STAS domain-containing protein from Vibrio: reading a nanobody interface one mutation at a time

The target here is a STAS domain-containing protein from Vibrio, and the sequence may be just one domain of it. The binder is a nanobody of 122 residues. Residues are numbered sequentially along each chain, not by an antibody scheme.

Target sequence: MECWLAECLDISSVQECRSQYLQWLESDQPLQLIGSEVRKVDASGIQALVSFIRSVKQTGSTLELTAFSDVLAEGIELLGYELN

Starting nanobody: QVQLQESGGGLVQAGGSLRLSCAVSGSTISDNIMGWYRQAPGKQREFVASILTGGGTFYRDSVKGRFTISRDNAKNTVYLQMNSLKPEDTAVYYCNANGGGEFTIKRFKLYWGQGTQVTVSS

The target site is a patchwork. One part is strand surface, including Trp4, Gln32, Ile34, Glu64 and Leu65. Next to it is a loop with Ala67 and Phe68, and beyond that are helix residues such as Ile53, Lys57, Asp70, Ile76 and Tyr81. So there is plenty of greasy surface, with charges scattered through it. Structures and binding changes alike are a computational model's predictions; nobody has observed them in an experiment. Each variant below is built on the best design so far, which I call the working design.

The first variant carries Ile33→Val, Thr53→Pro and Asn98→Lys. In the starting nanobody, Ile33 (CDR1) rests on target Glu64, Thr53 (CDR2) hydrogen-bonds to that same Glu64, and Asn98 (CDR3) only skims Leu65 and Phe68. Summary for Ile33→Val, Thr53→Pro and Asn98→Lys: a predicted setback. The model finds no pose it trusts, so the new contacts are unknown. One likely factor is that proline's side chain can't make threonine's hydrogen bond. The start remains the working design.

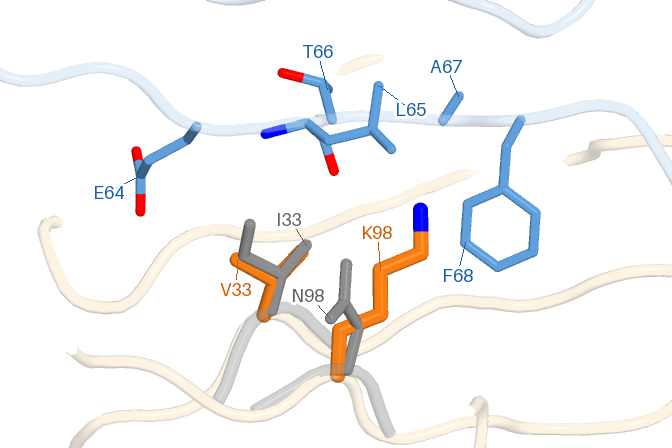
Ile33→Val and Asn98→Lys laid onto the earlier pose, old side chains gray, new ones orange, and target residues including Glu64, Leu65 and Phe68 blue. Only one of the repeated predictions is pictured each time, with dashes for its possible hydrogen bonds; only those that persist from model to model count as bonds in the text.

The next variant pairs Thr104→Asp with Ile105→Phe, both in CDR3. Thr104 has no lasting contact with the target, while Ile105 sits against Ile76 and Tyr81. On the matter of Thr104→Asp with Ile105→Phe, binding is predicted to suffer. Again no reliable pose comes out. Phenylalanine is bulkier than isoleucine and may fit poorly there, but the pair can't be separated. Nothing is carried forward.

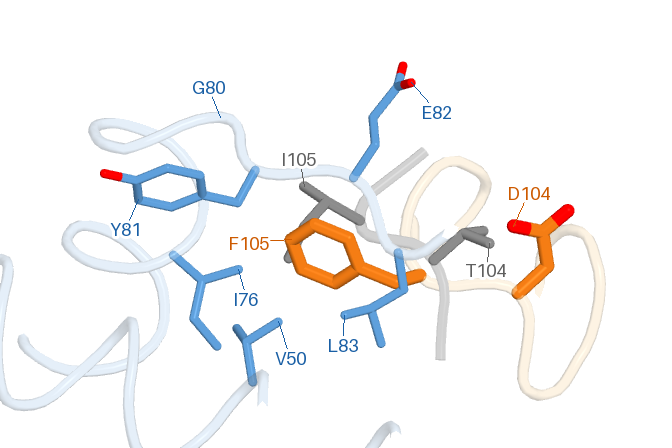
Ile105→Phe and Thr104→Asp laid onto the earlier pose, near target residues Ile76 and Tyr81.

Now take Ile33→Lys, Leu52→Ser and Phe108→Tyr together. Ile33 touches Glu64, Leu52 (CDR2) lies across Gln32 and Thr66, and Phe108 (CDR3) covers Leu65 and Ile76. Relative to the running best, this trio seems to disfavor complex formation with the target, according to the model. The interface can't be read with any confidence. Small, polar serine probably gives up much of leucine's nonpolar contact. The working design is still the start.

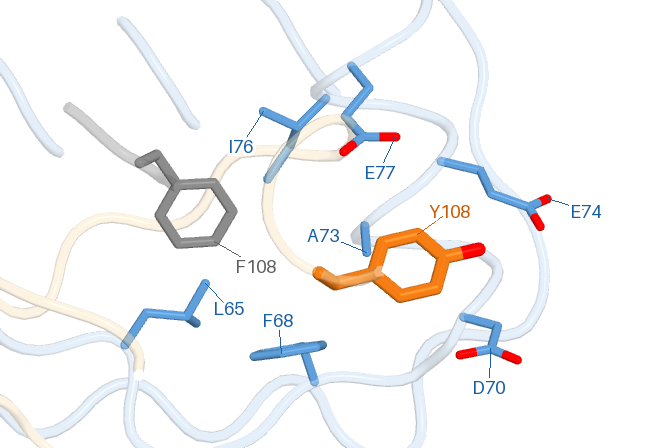
Phe108→Tyr laid onto the earlier pose, near target residues Leu65, Phe68 and Ile76.

This variant has Phe103→Pro and Ile105→Leu in CDR3. Phe103 nestles against Ile53 and Leu63, and Ile105 against Ile76 and Tyr81. Summary for Phe103→Pro with Ile105→Leu: a setback, as predicted. The model can't place the binder reliably. Leucine resembles isoleucine in size and polarity, so the loss of the aromatic ring at 103 is the likelier problem, though that isn't isolated. The working design doesn't change.

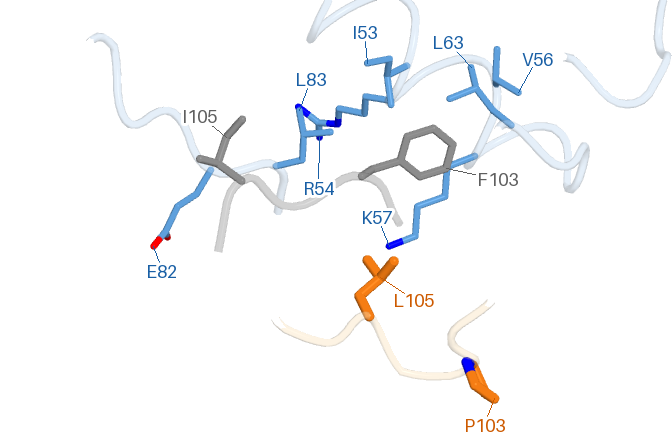
Phe103→Pro and Ile105→Leu laid onto the earlier pose, near target residues Ile53, Leu63 and Leu83.

Next come Phe103→Asp and Thr104→Gly. Phe103 is the residue against Ile53 and Leu63; Thr104 makes no stable contact. On the matter of Phe103→Asp with Thr104→Gly, predicted binding suffers. There is no dependable pose to inspect. A negative charge is probably a poor swap for an aromatic ring beside two nonpolar residues. Both mutations are dropped.

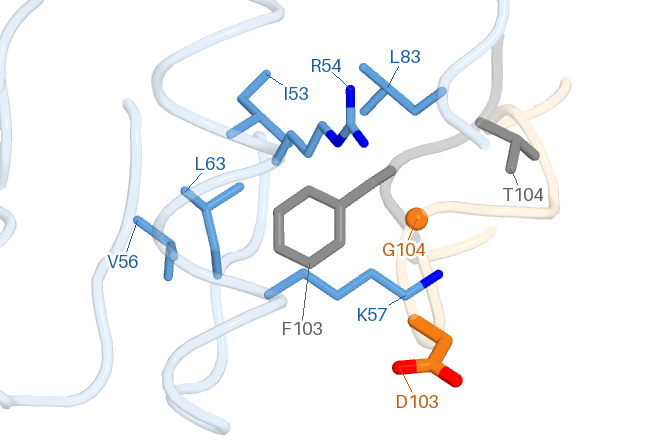
Phe103→Asp and Thr104→Gly laid onto the earlier pose, near target residues Ile53, Lys57 and Leu63.

Another CDR3 variant combines Asn98→Gln, Ile105→Ser and Lys106→Leu. Asn98 skims Leu65 and Phe68, Ile105 covers Ile76 and Tyr81, and Lys106 has no steady partner. Relative to the running best, the trio seems to favor complex formation with the target, in the model's estimate. Gln98 now hydrogen-bonds to the backbone of Leu65, Leu106 lightly touches Leu83 and Asn84, and Ser105 contacts nothing steadily. Binder Arg45 also gains packing on Asp70. Glutamine's extra length over asparagine may help it reach. All three mutations enter the working design.

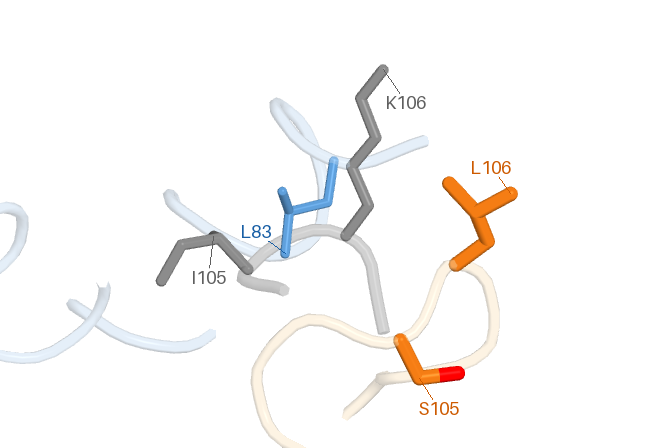
Ile105→Ser and Lys106→Leu in the new pose with the old binder laid onto it, near target residue Leu83.

On that background, consider Leu52→Thr with Phe103→Trp. Leu52 now covers Gln32, Glu64 and Thr66, while Phe103 just grazes Leu83. Summary for Leu52→Thr with Phe103→Trp: a large predicted setback. The pose is too uncertain to interpret. Threonine is smaller and more polar than leucine, so it likely covers this patch less well. The working design stays put.

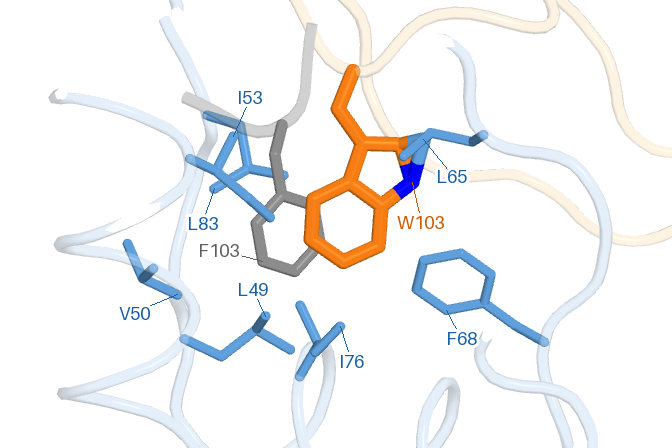
Phe103→Trp, near target residues Val50, Ile53, Phe68 and Leu83.

The following variant carries Leu52→His and Thr104→Glu. Leu52 still spans Gln32, Glu64 and Thr66, and Thr104 brushes Arg54. On the matter of Leu52→His with Thr104→Glu, binding suffers badly in the prediction. No contacts can be assigned confidently. Histidine's polar ring is probably a weaker match than leucine's nonpolar side chain, but Glu104 may share the blame. Neither is kept.

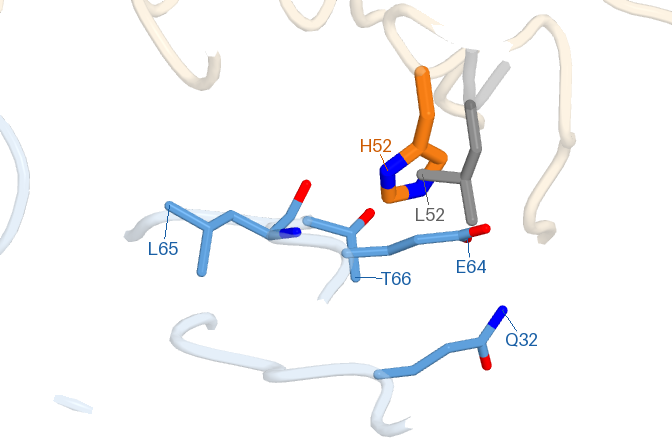
Leu52→His, near target residues Gln32, Glu64 and Thr66.

Ile33→Thr, Gly56→Ser and Thr104→Asp come next. Ile33 rests on Glu64, Gly56 (CDR2) touches nothing steadily, and Thr104 brushes Arg54. Relative to the running best, these mutations together seem to favor complex formation with the target, as modelled. Thr33 hydrogen-bonds to Glu64, which likely suits that charged residue better than a purely nonpolar side chain does. Ser56 and Asp104 have no steady contacts. Elsewhere, Tyr37 gains a hydrogen bond to the backbone of Ala67 and Thr53 packs on Glu64, while Phe58 loses Trp4 and Gln98 loses its bond to Leu65. All three are carried forward.

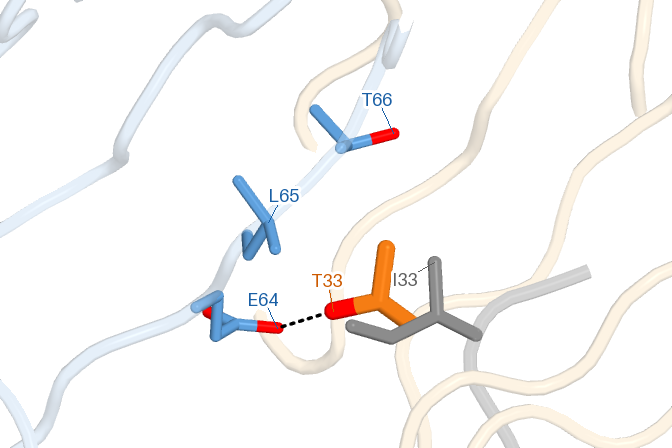
Ile33→Thr, near target residues Glu64, Leu65 and Thr66.

Now Phe58→Val is combined with Phe108→Ile. Phe58 (CDR2) covers Glu2, Ile34 and Thr66, and Phe108 covers Ile53 and Ile76. Summary for Phe58→Val with Phe108→Ile: a large setback by prediction. The pose shifts. Val58 touches Trp4 and Ile34, Ile108 moves to Phe68, and Arg45 loses its packing on Asp70. Valine's smaller surface is a plausible cause, but Ile108 changes too. The working design is unchanged.

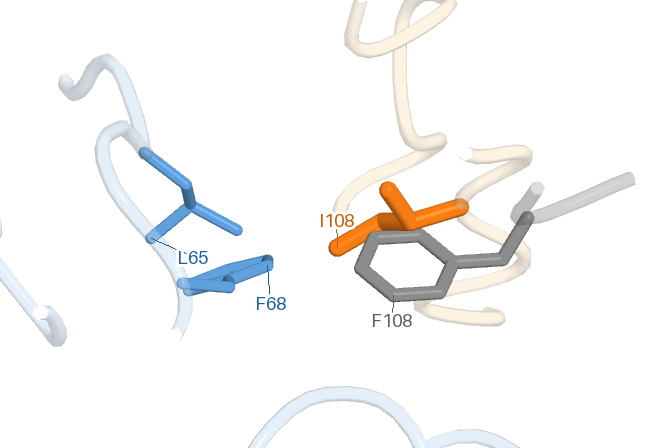
Phe108→Ile in the new pose with the old binder laid onto it, near target residues Leu65 and Phe68.

Phe58→Val also appears with Glu102→Leu. Phe58 has the same three partners, and Glu102 (CDR3) has none that last. On the matter of Phe58→Val with Glu102→Leu, binding is expected to suffer. Val58 keeps only Ile34, and Leu102 finds no steady contact. The pose moves, Gln98 regains the Leu65 backbone, but Thr33 loses Glu64 and Tyr37 loses Phe68. Valine probably covers too little here. Both are set aside.

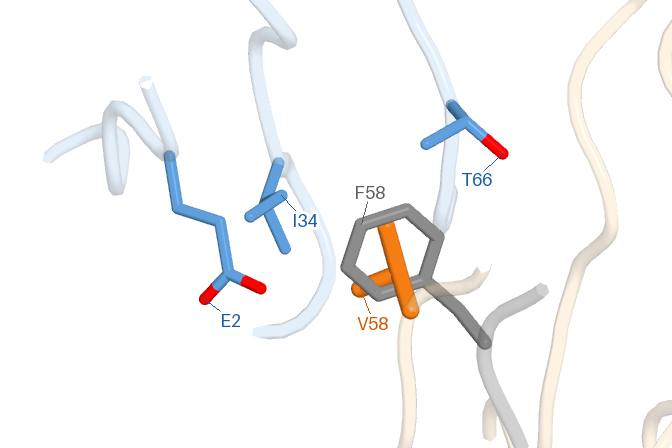
Phe58→Val, near target residues Glu2, Ile34 and Thr66.

Asn96→Phe and Leu106→Ser form another CDR3 pair. Asn96 sits on Phe68, and Leu106 lies along Arg54. Relative to the running best, the pair seems to strongly disfavor complex formation with the target in the model. It offers no solid pose. Serine is shorter and more polar than leucine, which may cost contact at 106, but Phe96 can't be cleared. The working design holds.

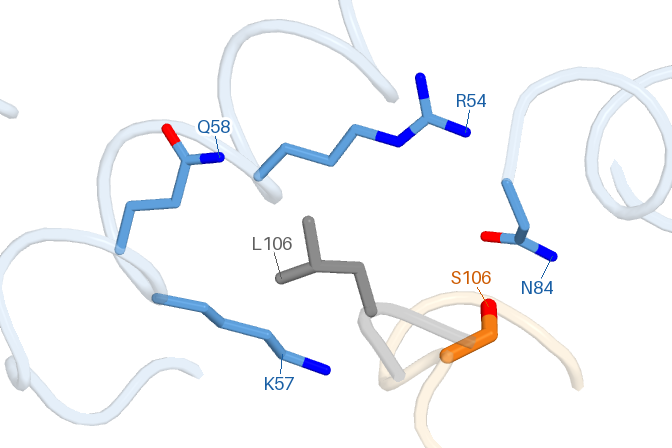
Leu106→Ser laid onto the earlier pose, near target residues Arg54, Lys57 and Asn84.

Here Phe58→Val and Glu102→Leu are joined by Gly100→Ser. Phe58 covers Glu2, Ile34 and Thr66; Gly100 and Glu102 have no steady contacts. Summary for the three mutations: a large predicted setback. Val58 is left with Ile34, Ser100 and Leu102 touch nothing steadily, and the shifted pose costs Tyr37 its packing on Phe68 and Arg45 its packing on Asp70. The shrunken side chain at 58 is again a reasonable suspect; the contacts don't reveal what Ser100 does. None is kept.

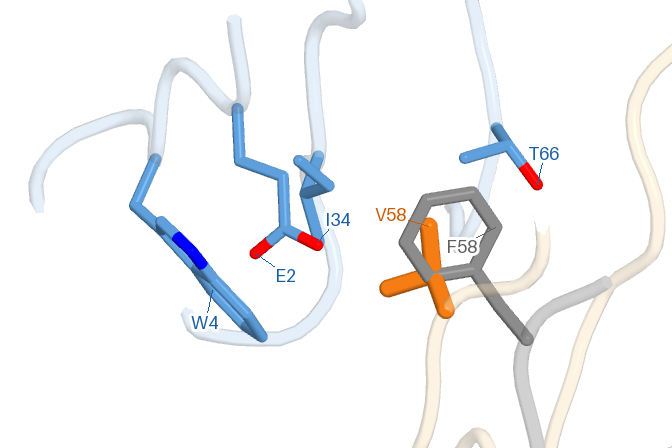
Phe58→Val, near target residues Glu2, Trp4, Ile34 and Thr66.

The next trio is Phe103→Tyr, Arg107→Gly and Leu110→Ser. Phe103 lies on Lys57, Arg107 grazes Asn84, and Leu110 covers Phe68, Ala73, Ile76 and Glu77. On the matter of these three, computed binding suffers heavily. The model settles on no clear pose. Serine likely sacrifices much of the nonpolar contact leucine makes. The working design stands.

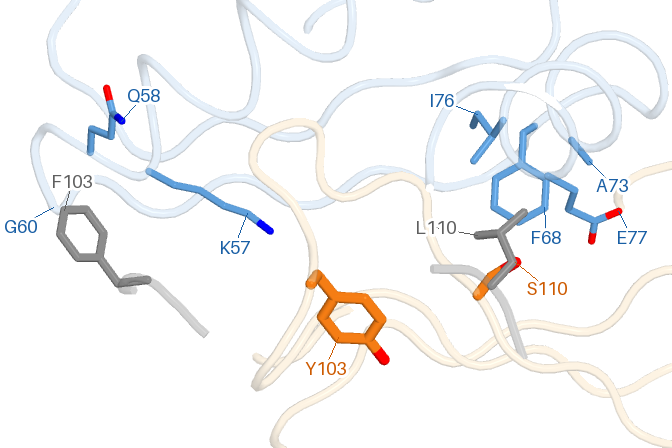
Leu110→Ser and Phe103→Tyr laid onto the earlier pose, near target residues Lys57, Phe68, Ala73 and Ile76.

Asn96→Val, Phe103→Thr and Leu106→Asn are tried together. Their old partners are Phe68, Lys57 and Arg54 respectively. Relative to the running best, this combination seems to strongly disfavor complex formation with the target, on the model's reckoning. Val96 and Thr103 lose steady contact, and Asn106 merely grazes Leu83. Tyr37 also loses the Ala67 backbone, and Trp112 loses Phe68. Threonine is much smaller than phenylalanine, so it may simply not reach. All three are discarded.

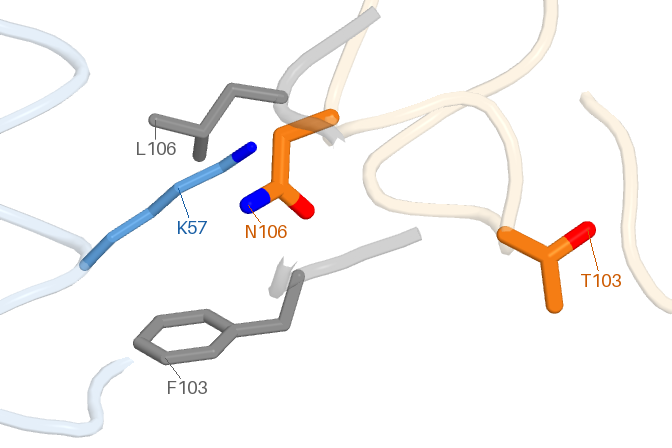
Leu106→Asn and Phe103→Thr in the new pose with the old binder laid onto it, near target residue Lys57.

Glu102→Leu now meets Phe108→Ile, with Phe58 left intact. Glu102 has no steady contact, and Phe108 covers Ile53 and Ile76. Summary for Glu102→Leu with Phe108→Ile: a predicted improvement. Both new side chains pack on Ile76, a match that probably reflects their nonpolar character. The pose shifts: Phe58 regains Trp4, Phe47 gains Ser36, and Ser50 bonds to the backbone of Thr66, though Tyr37 loses the Ala67 backbone. Both mutations join the working design.

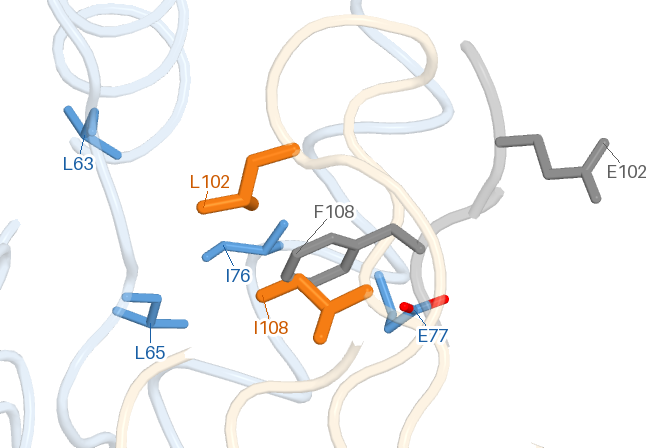
Phe108→Ile and Glu102→Leu in the new pose with the old binder laid onto it, near target residues Leu63, Leu65, Ile76 and Glu77.

In CDR2, Ser50→Asn is paired with Leu52→Asp. Ser50 hydrogen-bonds to the backbone of Thr66, and Leu52 covers Gln32, Glu64 and Thr66. On the matter of Ser50→Asn with Leu52→Asp, binding suffers greatly in the model. Its pose can't be relied on. Aspartate probably repels Glu64, since both are negative. Neither is adopted.

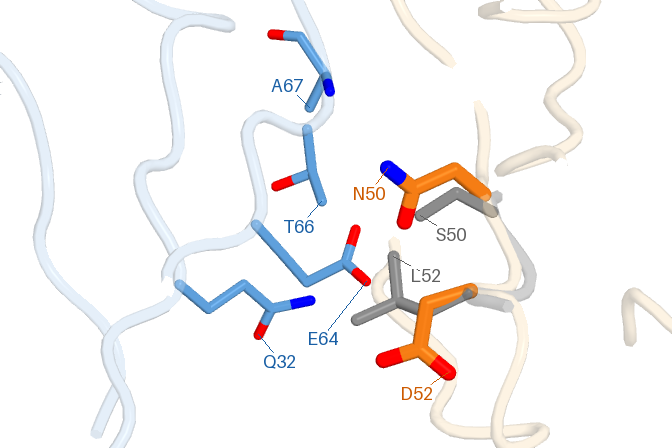
Leu52→Asp and Ser50→Asn, near target residues Gln32, Glu64 and Thr66.

Gly54→Ser goes in with Arg107→Gln. Gly54 (CDR2) makes no steady contact, and Arg107 (CDR3) packs on Tyr81. Relative to the running best, the pair seems to favor complex formation with the target, again as a prediction. Yet Ser54 touches nothing steadily, and Gln107 only grazes Tyr81 and Asn84. The gains lie elsewhere: Phe103's backbone hydrogen-bonds to Lys57, and Ile108 packs on Glu77. The contacts at the mutated positions don't explain the result. Both are kept.

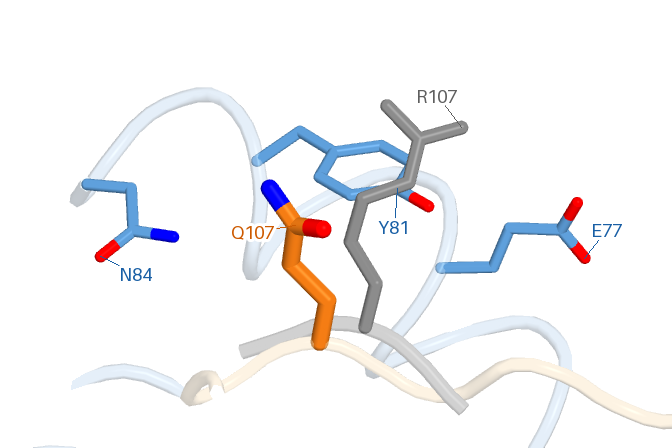
Arg107→Gln, near target residues Glu77, Tyr81 and Asn84.

That makes this working design the overall best, predicted to bind far better than the start. It carries Ile33→Thr, Gly54→Ser, Gly56→Ser, Asn98→Gln, Glu102→Leu, Thr104→Asp, Ile105→Ser, Lys106→Leu, Arg107→Gln and Phe108→Ile.

Final nanobody: QVQLQESGGGLVQAGGSLRLSCAVSGSTISDNTMGWYRQAPGKQREFVASILTSGSTFYRDSVKGRFTISRDNAKNTVYLQMNSLKPEDTAVYYCNAQGGGLFDSLQIKLYWGQGTQVTVSS

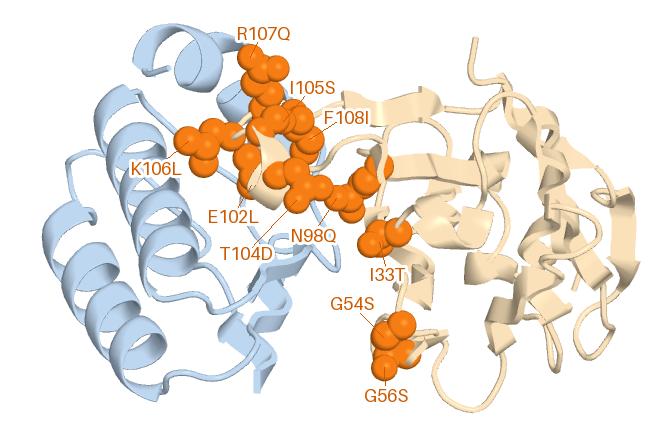
The whole final complex, with the target pale blue, the binder pale orange and the side chains that differ from the start as orange spheres.

So what does this target want from a binder? Over the strand surface, the predictions favor a nonpolar side chain at 52 and a large aromatic at 58. Leu52 loses out to Ser, Thr, His and Asp, and Phe58 to Val, although every one of those tests included other mutations. The evidence at 58 is a little stronger: Leu102 and Ile108 each sit in losing variants beside Val58, then succeed together with Phe58 kept. Around Glu64, small hydroxyl side chains at 33 and 53 look suitable, while proline at 53 is best avoided.

In CDR3, the predictions favor phenylalanine at 103, near Val56, Lys57, Thr62 and Leu63, over Pro, Asp, Trp, Tyr or Thr. They also favor nonpolar side chains at 102, 106, 108 and 110 facing the helices. Polar replacements at 106 and 110 appear only in losing combinations. Gln98 suits the Leu65 backbone, and Asn96 is worth keeping against Phe68. Position 105 tolerates serine in a winning set, so it needn't be greasy. Asp104 is ambiguous, having appeared in both a losing and a winning set.

The framework helps too: Tyr37 and Trp112 meet Phe68, and Arg45 forms a salt bridge with Asp70. These were never mutated, so their value is inferred from contacts alone. In general, avoid shrinking the side chains that cover greasy surface, and avoid putting a negative charge beside Glu64.